# Reading a minibinder interface, side chain by side chain

The target is an immunity protein 30 domain-containing protein from Lactococcus hodotermopsidis.

Target sequence: MVSNMGKLLEEIKHSLENERDFNKTVNILKPLDEEVLREALICLAIDSQNMNYYFLILQLIQENETWTHHLTASRLLSVSLVSFEGAENIALNHLRRAIELDNDNVELKL

Starting minibinder: MSVQLLSSSYDEDKKTITLKMLIDGIEDTFVPKPEQLGIDVEDVKKFRATLENGTLTFEFELEDGSVEKDTKKVA

Backbone model:
């Protein structure tokens, strides 16, 4: 029996790496809860070391810029793709943006 | 969020790609191998990258003259 997470990982990997269909992959990712999205991207990027997983979260940020998408991008670079030269610097910038966006939300609620 | 490709190059001897990008106002450089951009490890002879209208395109020219192309919307 394959778990729901296992089926999701297989679907994402097949769409991105075998079919090489970036837009289809973005559409698979968009409805996911952030916790599921983050786990999926981190796991797949660790396994394949494919930089396109970072480009996926960039497009999600472009369509809907949230603090939690920025945190996902930061962790993707700092955990899964840390071996890429430059990844740490960009990961820090995503974390800065996540903090800025989270602060704006708190201020608006006050 | 802005994403720009400032420059790209390929070192055939080391088989490394250099991508200089500007992401959300921060300039930095990534140095992937072709397989880390989603292409099988073969003798890549030339590499070109463009970012136009938010679409990032990678072109890999192989030893046999064939071209592998990969496109993605990132901006």
């Amino acid at each position: 029996m394959v778990s729901n997470m296992g089926k999701l990982l297989e679907e994402i990997k097949h769409s991105l790496e075998n079919e090489r269909d970036f837009n289809k992959t973005v559409n698979i990712l968009k409805p996911l809860d952030e916790e599921v999205l983050r786990e999926a991207l981190i796991c797949l990027a660790i396994d394949s070391q494919n930089m396109n997983y970072y480009f996926l979260i960039l497009q999600l940020i472009q369509e809907n810029e949230t603090w939690t998408h920025h945190l996902t991008a930061s962790r993707l670079l700092s955990v899964s793709l840390v071996s890429f030269e430059g990844a740490e610097n960009i990961a820090l910038n995503h974390l800065r943006r996540a903090i800025e966006l989270d602060n704006d939300n708190v201020e608006l609620k006050l | 969020m802005s994403v720009q490709l400032l420059s790209s190059s390929y070192d055939e001897d080391k088989k490394t790609i250099t991508l200089k990008m500007l992401i959300d106002g921060i300039e930095d450089t990534f140095v992937p191998k072709p397989e880390q951009l989603g292409i099988d490890v073969e003798d890549v002879k030339k590499f070109r990258a463009t970012l136009e209208n938010g679409t990032l395109t990678f072109e890999f020219e192989l030893e046999d003259g064939s071209v592998e192309k990969d496109t993605k919307k990132v901006a």

Every structure and binding outcome here is computed, not measured.

The 75-residue binder lays its strands and loops across the target's helices. Binder Met21, Leu56 and Phe58 gather around target Phe55, while binder Ile26, Asp28 and Phe30 cover target Ile90. Salt bridges join binder Asp24 to target Arg97, and binder Glu68 to target Arg20.

Each trial is compared with the best design so far, initially this one. Mutated residues are always the binder's, and the partners they contact are the target's.

## The central strands and adjoining loop

Problem 1. Asp24Gly + Phe30Tyr alters an aspartate paired with Arg97 and a ring resting on Met51 and Ile90. Does predicted binding get worse or better?

Solution. Much worse, most likely. No reliable pose emerges. Glycine cannot form the salt bridge, and tyrosine brings a hydroxyl to a greasy patch; either could be responsible.

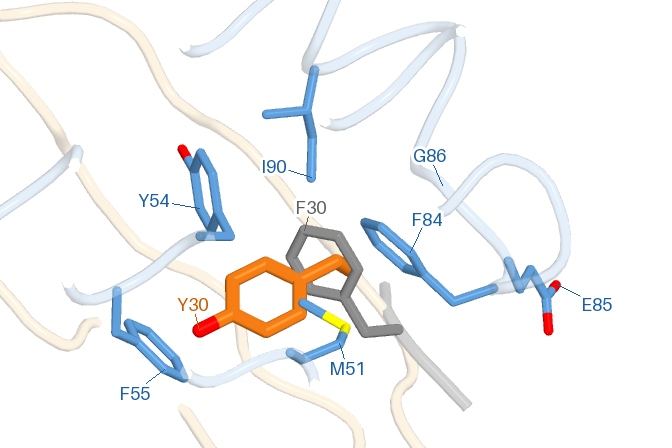
Phe30Tyr near target Met51 and Ile90, with the old side chain gray, the new one orange and target residues blue. Throughout, dashed lines are the polar contacts of just the one model drawn; a bond that most other predictions lack is treated as absent in the text.

Problem 2. Gln36 touches Phe84 and shares a backbone hydrogen bond with Met51; Leu37 touches Met51 and bonds through its backbone to Asn52. Is Gln36Phe + Leu37Phe an improvement or a liability?

Solution. A large predicted liability. The binder's placement becomes uncertain, perhaps because two rings crowd a loop whose backbone must approach closely.

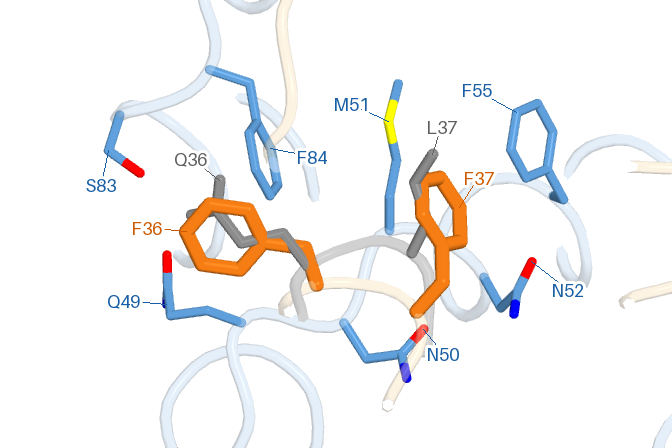
Gln36Phe + Leu37Phe beside target Met51, Asn52 and Phe84.

Problem 3. Met21 lies against Phe55, and Ile26 against Ile90 and Asn93. Is Met21Arg + Ile26Phe worth synthesizing for tighter binding?

Solution. No, it is predicted to bind far worse. The model finds no convincing arrangement. A charge in the hydrophobic cluster may be costly, as may the added ring.

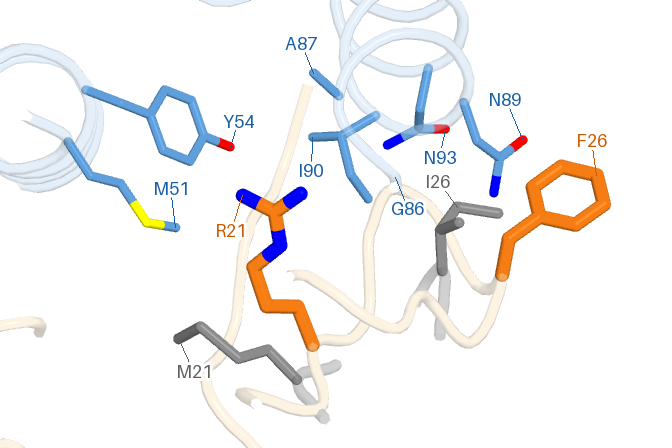
Met21Arg + Ile26Phe laid onto the earlier pose, near target Tyr54, Ile90 and Asn93.

Problem 4. Val31 contacts Glu85, while Gly38 only grazes Arg20, Asn50 and Asn52. Which way does Val31Asn + Gly38Gln move computed binding?

Solution. Toward weaker, most likely. Asn31 still meets Glu85, and Gln38 reaches Glu17 and hydrogen-bonds to Arg20, Asn50 and Asn52. However, binder Phe58 leaves Phe55 and binder Glu68 loses Arg20, losses that may outweigh the new bonds.

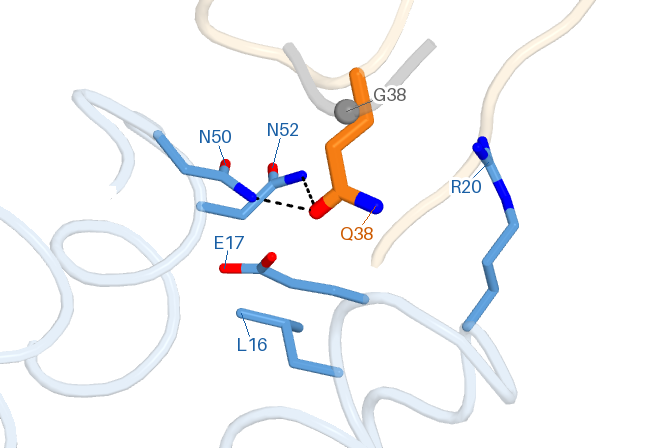
Gly38Gln among target Glu17, Arg20, Asn50 and Asn52.

Problem 5. Val31Lys + Phe58Tyr changes the valine beside Glu85 and a ring against Phe55. Does it help or hurt?

Solution. It is predicted to hurt. Lys31 gains a salt bridge with Glu85, but Tyr58 only brushes Phe55, and the binder's Glu68 and Lys72 lose their bonds to Arg20 and Asn52. An exposed charge pair apparently cannot repay this.

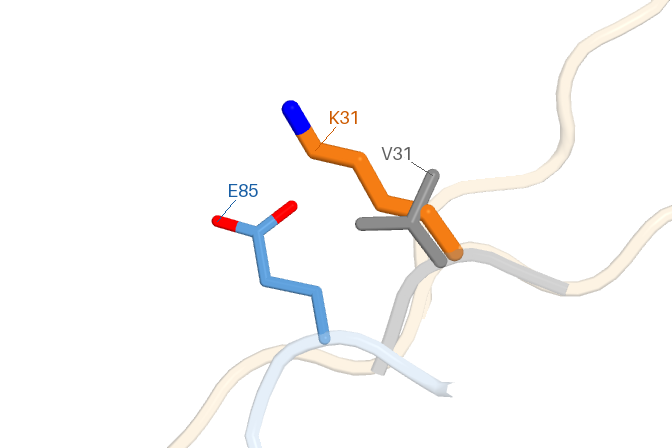
Val31Lys beside target Glu85.

Problem 6. Met21 touches Phe55, and Gln36 meets Met51 and Phe84. Is Met21Ile + Gln36Phe worth making?

Solution. No, much weaker binding is expected. The pose is unresolved. Both Gln36Phe variants fare badly, which casts suspicion on that ring, though neither isolates it.

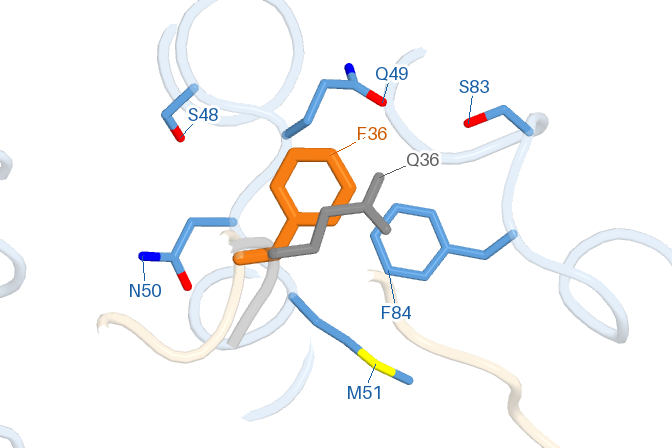
Gln36Phe near target Gln49, Met51 and Phe84.

Problem 7. Phe30 and Leu37 both lean on Met51. Is modelled binding worse or better with Phe30Trp + Leu37Phe?

Solution. Far worse, most likely. No dependable complex appears, suggesting limited room around Met51 for larger, rigid side chains.

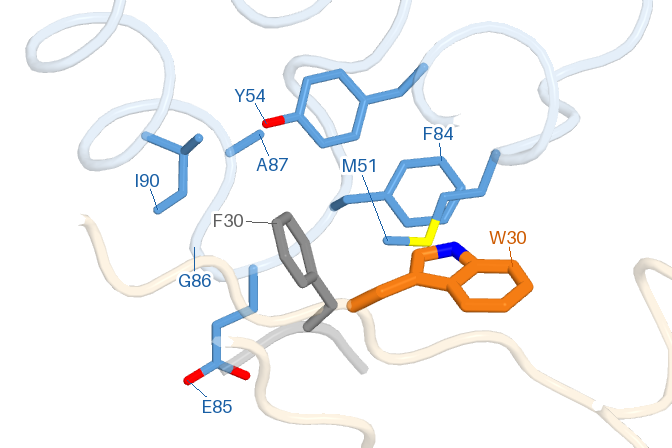
Phe30Trp laid onto the earlier pose, near target Met51, Phe84 and Ile90.

## The Phe55 face and the edges

Problem 8. Phe58 touches Phe55; Lys72 lies across Phe22 and Phe55 and hydrogen-bonds to Asn52. Is Phe58Ile + Lys72Gln an asset or a liability?

Solution. A serious liability in the prediction, with no trustworthy pose. Both mutations plausibly reduce the nonpolar cover over Phe55.

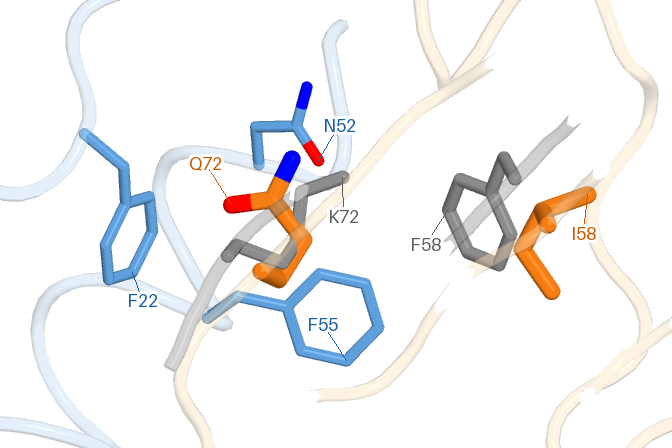
Phe58Ile + Lys72Gln around target Phe22, Asn52 and Phe55.

Problem 9. Asp28 touches Gly86 and Ile90 and hydrogen-bonds to Asn89, while Gln36 meets Met51 and Phe84. Does Asp28Gln + Gln36Ile merit synthesis?

Solution. No, it is expected to bind much more weakly. Docking is uncertain. Gln28 remains polar beside Ile90, and branched isoleucine may distort the loop, but their effects cannot be separated.

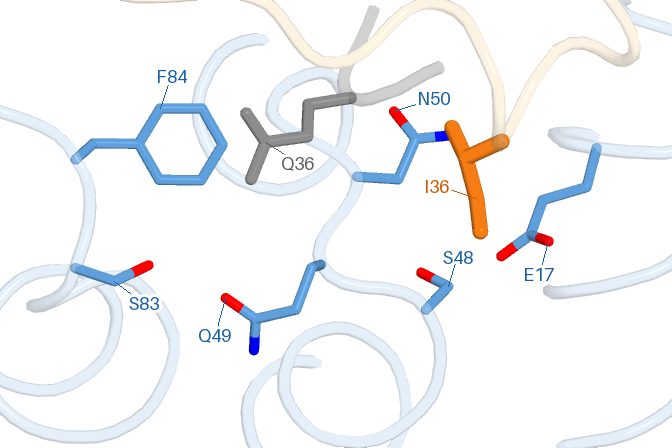
Gln36Ile laid onto the earlier pose, near target Gln49, Ser83 and Phe84.

Problem 10. Glu27 scarcely reaches Asn89, and Ala75 skims Gln59 and Gln62. Does Glu27Gly + Ala75Gln weaken or strengthen binding?

Solution. It is predicted to weaken it greatly. Gly27 makes no lasting contact, and Gln75 gains a backbone hydrogen bond to Gln59. These contacts don't explain the drop; glycine may destabilize the strand.

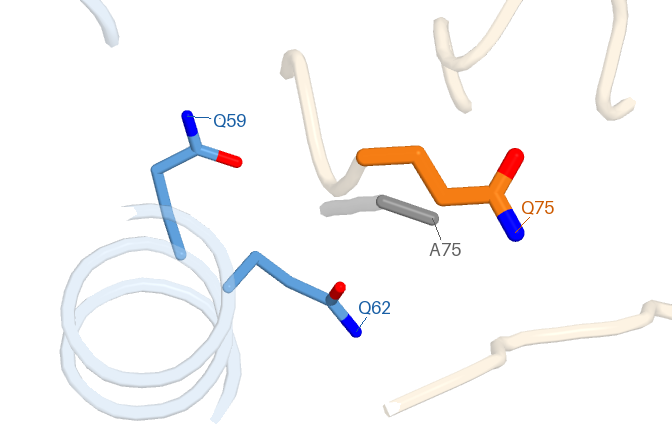
Ala75Gln beside target Gln59 and Gln62.

Problem 11. Phe30 rests on Met51 and Ile90, and Val74 on Phe55. Does Phe30Met + Val74Ile improve binding or impair it?

Solution. It improves predicted binding, and both mutations enter the best design so far. Met30 keeps both partners and adds Phe84. Ile74 meets Phe22 and bonds through its backbone to Gln59. Elsewhere, binder Val31 gains a backbone bond with Glu85, while binder Met21 leaves Phe55. Flexible methionine may fit where tyrosine and tryptophan could not, though Ile74 could equally contribute.

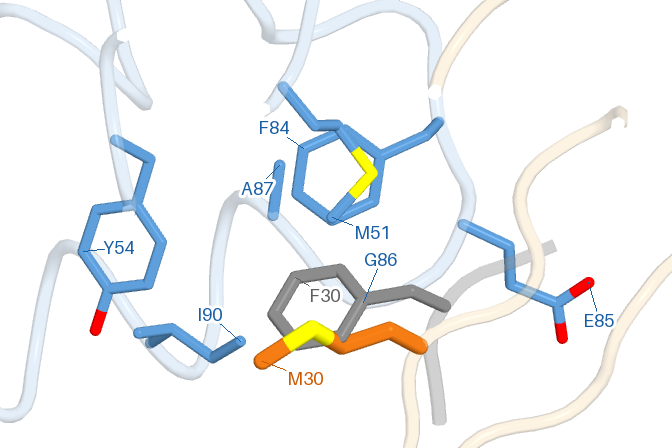
Phe30Met among target Met51, Phe84 and Ile90.

Problem 12. Ile39 and Asp70 both lie just within reach of Arg20. Is Ile39Phe + Asp70Asn worth synthesizing?

Solution. No, its predicted binding is worse. Neither new residue holds a contact, and binder Glu68 loses its salt bridge. Removing negative charge near Arg20 may be the cost.

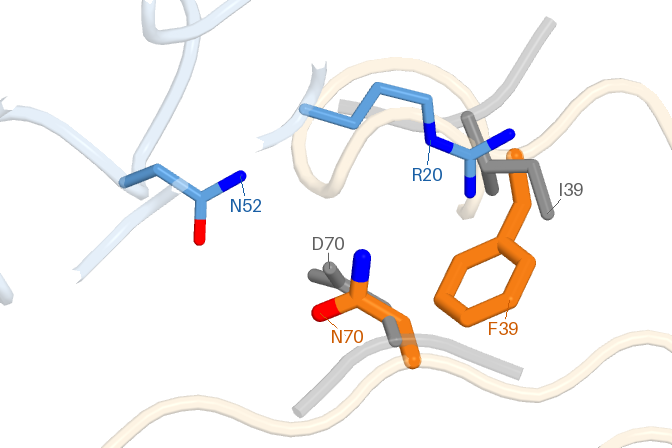
Ile39Phe + Asp70Asn near target Arg20 and Asn52.

## Around Met51, Ile90 and Arg20

Problem 13. Ile26 now touches Asn93, while Gln36 hydrogen-bonds to Ser83 and the Met51 backbone. Is Ile26Val + Gln36Lys worse or better?

Solution. Much worse, by prediction. Val26 keeps Asn93. Lys36 keeps the backbone bond and touches Gln49 and Phe84, but loses Ser83, and binder Met30 leaves Phe84. Glutamine's neutral amide may suit this spot better than a charge or a hydrophobe.

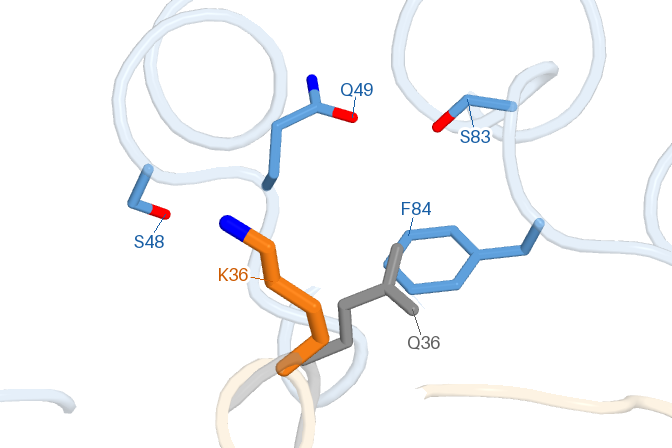
Gln36Lys near target Gln49, Ser83 and Phe84.

Problem 14. Ile26 touches Asn93, and Val31 lies against Glu85, bonded backbone to backbone. Is Ile26Asn + Val31Ile a gain or a liability?

Solution. Neither; it is predicted to be neutral and is not kept. Both positions retain their contacts. Position 26 seems to tolerate polarity, and isoleucine preserves valine's branched, strand-friendly shape.

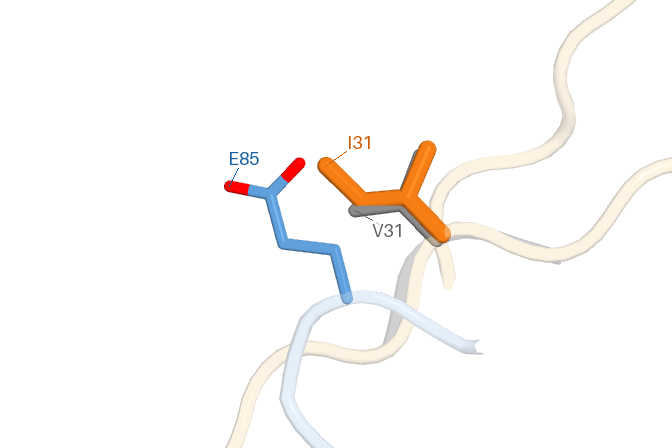
Val31Ile beside target Glu85.

Problem 15. Leu37 meets Met51 and Asn52, while Ile74 meets Phe22 and Gln59. Would Leu37Ile + Ile74Ala be worth making?

Solution. No, binding is expected to fall sharply. No credible pose remains. Alanine gives up hydrophobic surface, and position 37 may need leucine's particular shape.

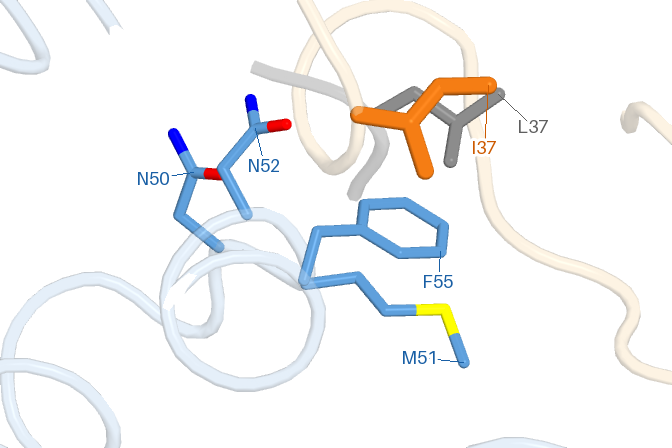
Leu37Ile near target Met51, Asn52 and Phe55.

Problem 16. Asp28 touches Ile90 and hydrogen-bonds to Asn93; Lys72 covers Phe22 and Phe55 and bonds to Asn52. Does predicted binding get worse or better with Asp28Leu + Lys72Val?

Solution. Much better, most likely, and this becomes the best design so far. Leu28 nestles against Phe84, Gly86, Ala87 and Ile90. Val72 retains both rings and adds Gln59. The pose shifts, bringing binder Ile23 onto Tyr54 and Ile90. Both sites seem to prefer hydrocarbon to charge, consistent with polar glutamine faring poorly at each, although the credit cannot be divided.

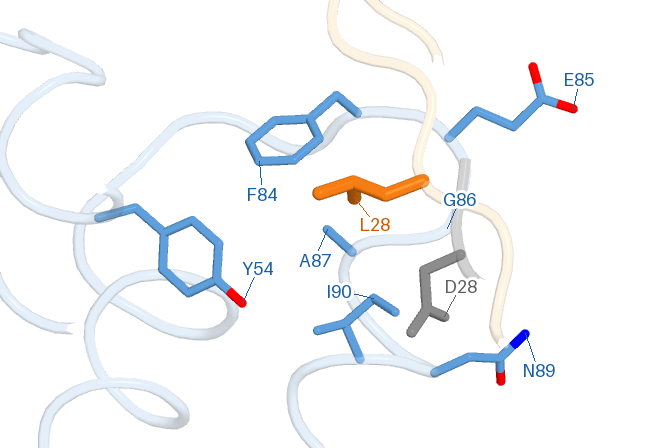
Asp28Leu among target Phe84, Gly86, Ala87 and Ile90.

Problem 17. Ile39 now rests on Arg20, and Thr71 grazes Phe22. Does Ile39Phe + Thr71Ser help or hinder?

Solution. Neither, by prediction, so it is not kept. Both positions keep their contacts, though binder Leu37 loses its bond to Asn52. The tolerance of Phe39 hints that Asp70Asn caused the loss in trial 12, but the pose has since changed.

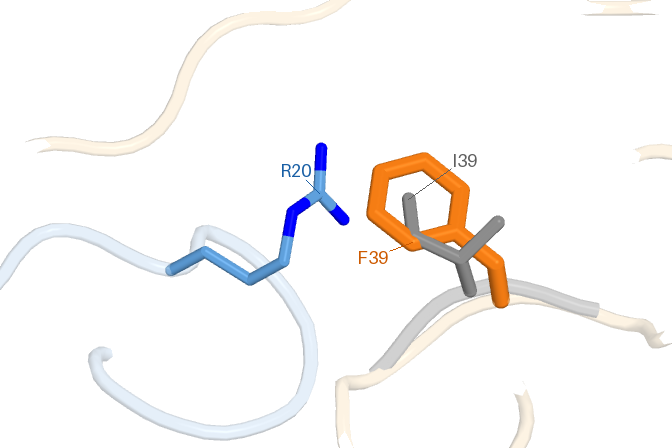
Ile39Phe beside target Arg20.

## What the target wants

The best design overall carries Asp28Leu + Phe30Met + Lys72Val + Val74Ile. It has a confidently modelled interface and far better predicted binding than the start.

Final sequence: MSVQLLSSSYDEDKKTITLKMLIDGIELTMVPKPEQLGIDVEDVKKFRATLENGTLTFEFELEDGSVEKDTVKIA

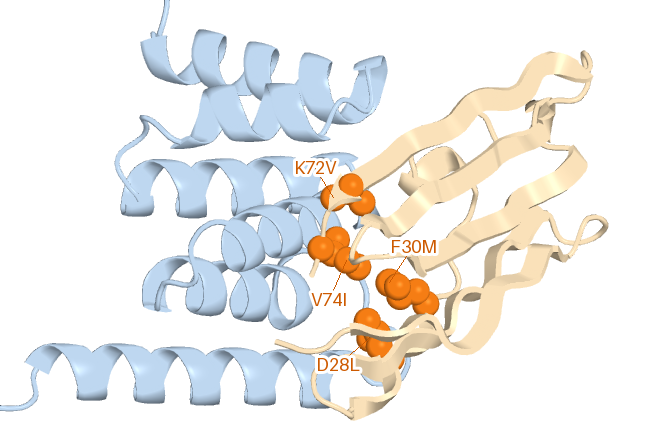
The final complex, with the target pale blue, the binder pale orange and the side chains that differ from the start as orange spheres.

The predictions favor moderately sized hydrophobic side chains over two patches. Binder Ile23, Leu28 and Met30 cover the surface formed by target Met51, Tyr54, Phe84 and Ile90. Binder Leu56, Phe58, Val72 and Ile74 cover target Phe22, Phe55 and Leu58.

Around these, they favor keeping binder Gln36 and Leu37, whose backbones bond to target Met51 and Asn52. Acidic side chains suit the target's arginines, with binder Asp24 facing Arg97, and binder Glu68 and Asp70 facing Arg20.

Since every mutation came in a pair, the cautions are inferences. Avoid larger rings at binder positions 30 and 37, replacements for Gln36, polar residues at 28 and 72, and glycine in the strands. Above all, the predictions discourage trading hydrophobic packing for extra polar contacts at the rim.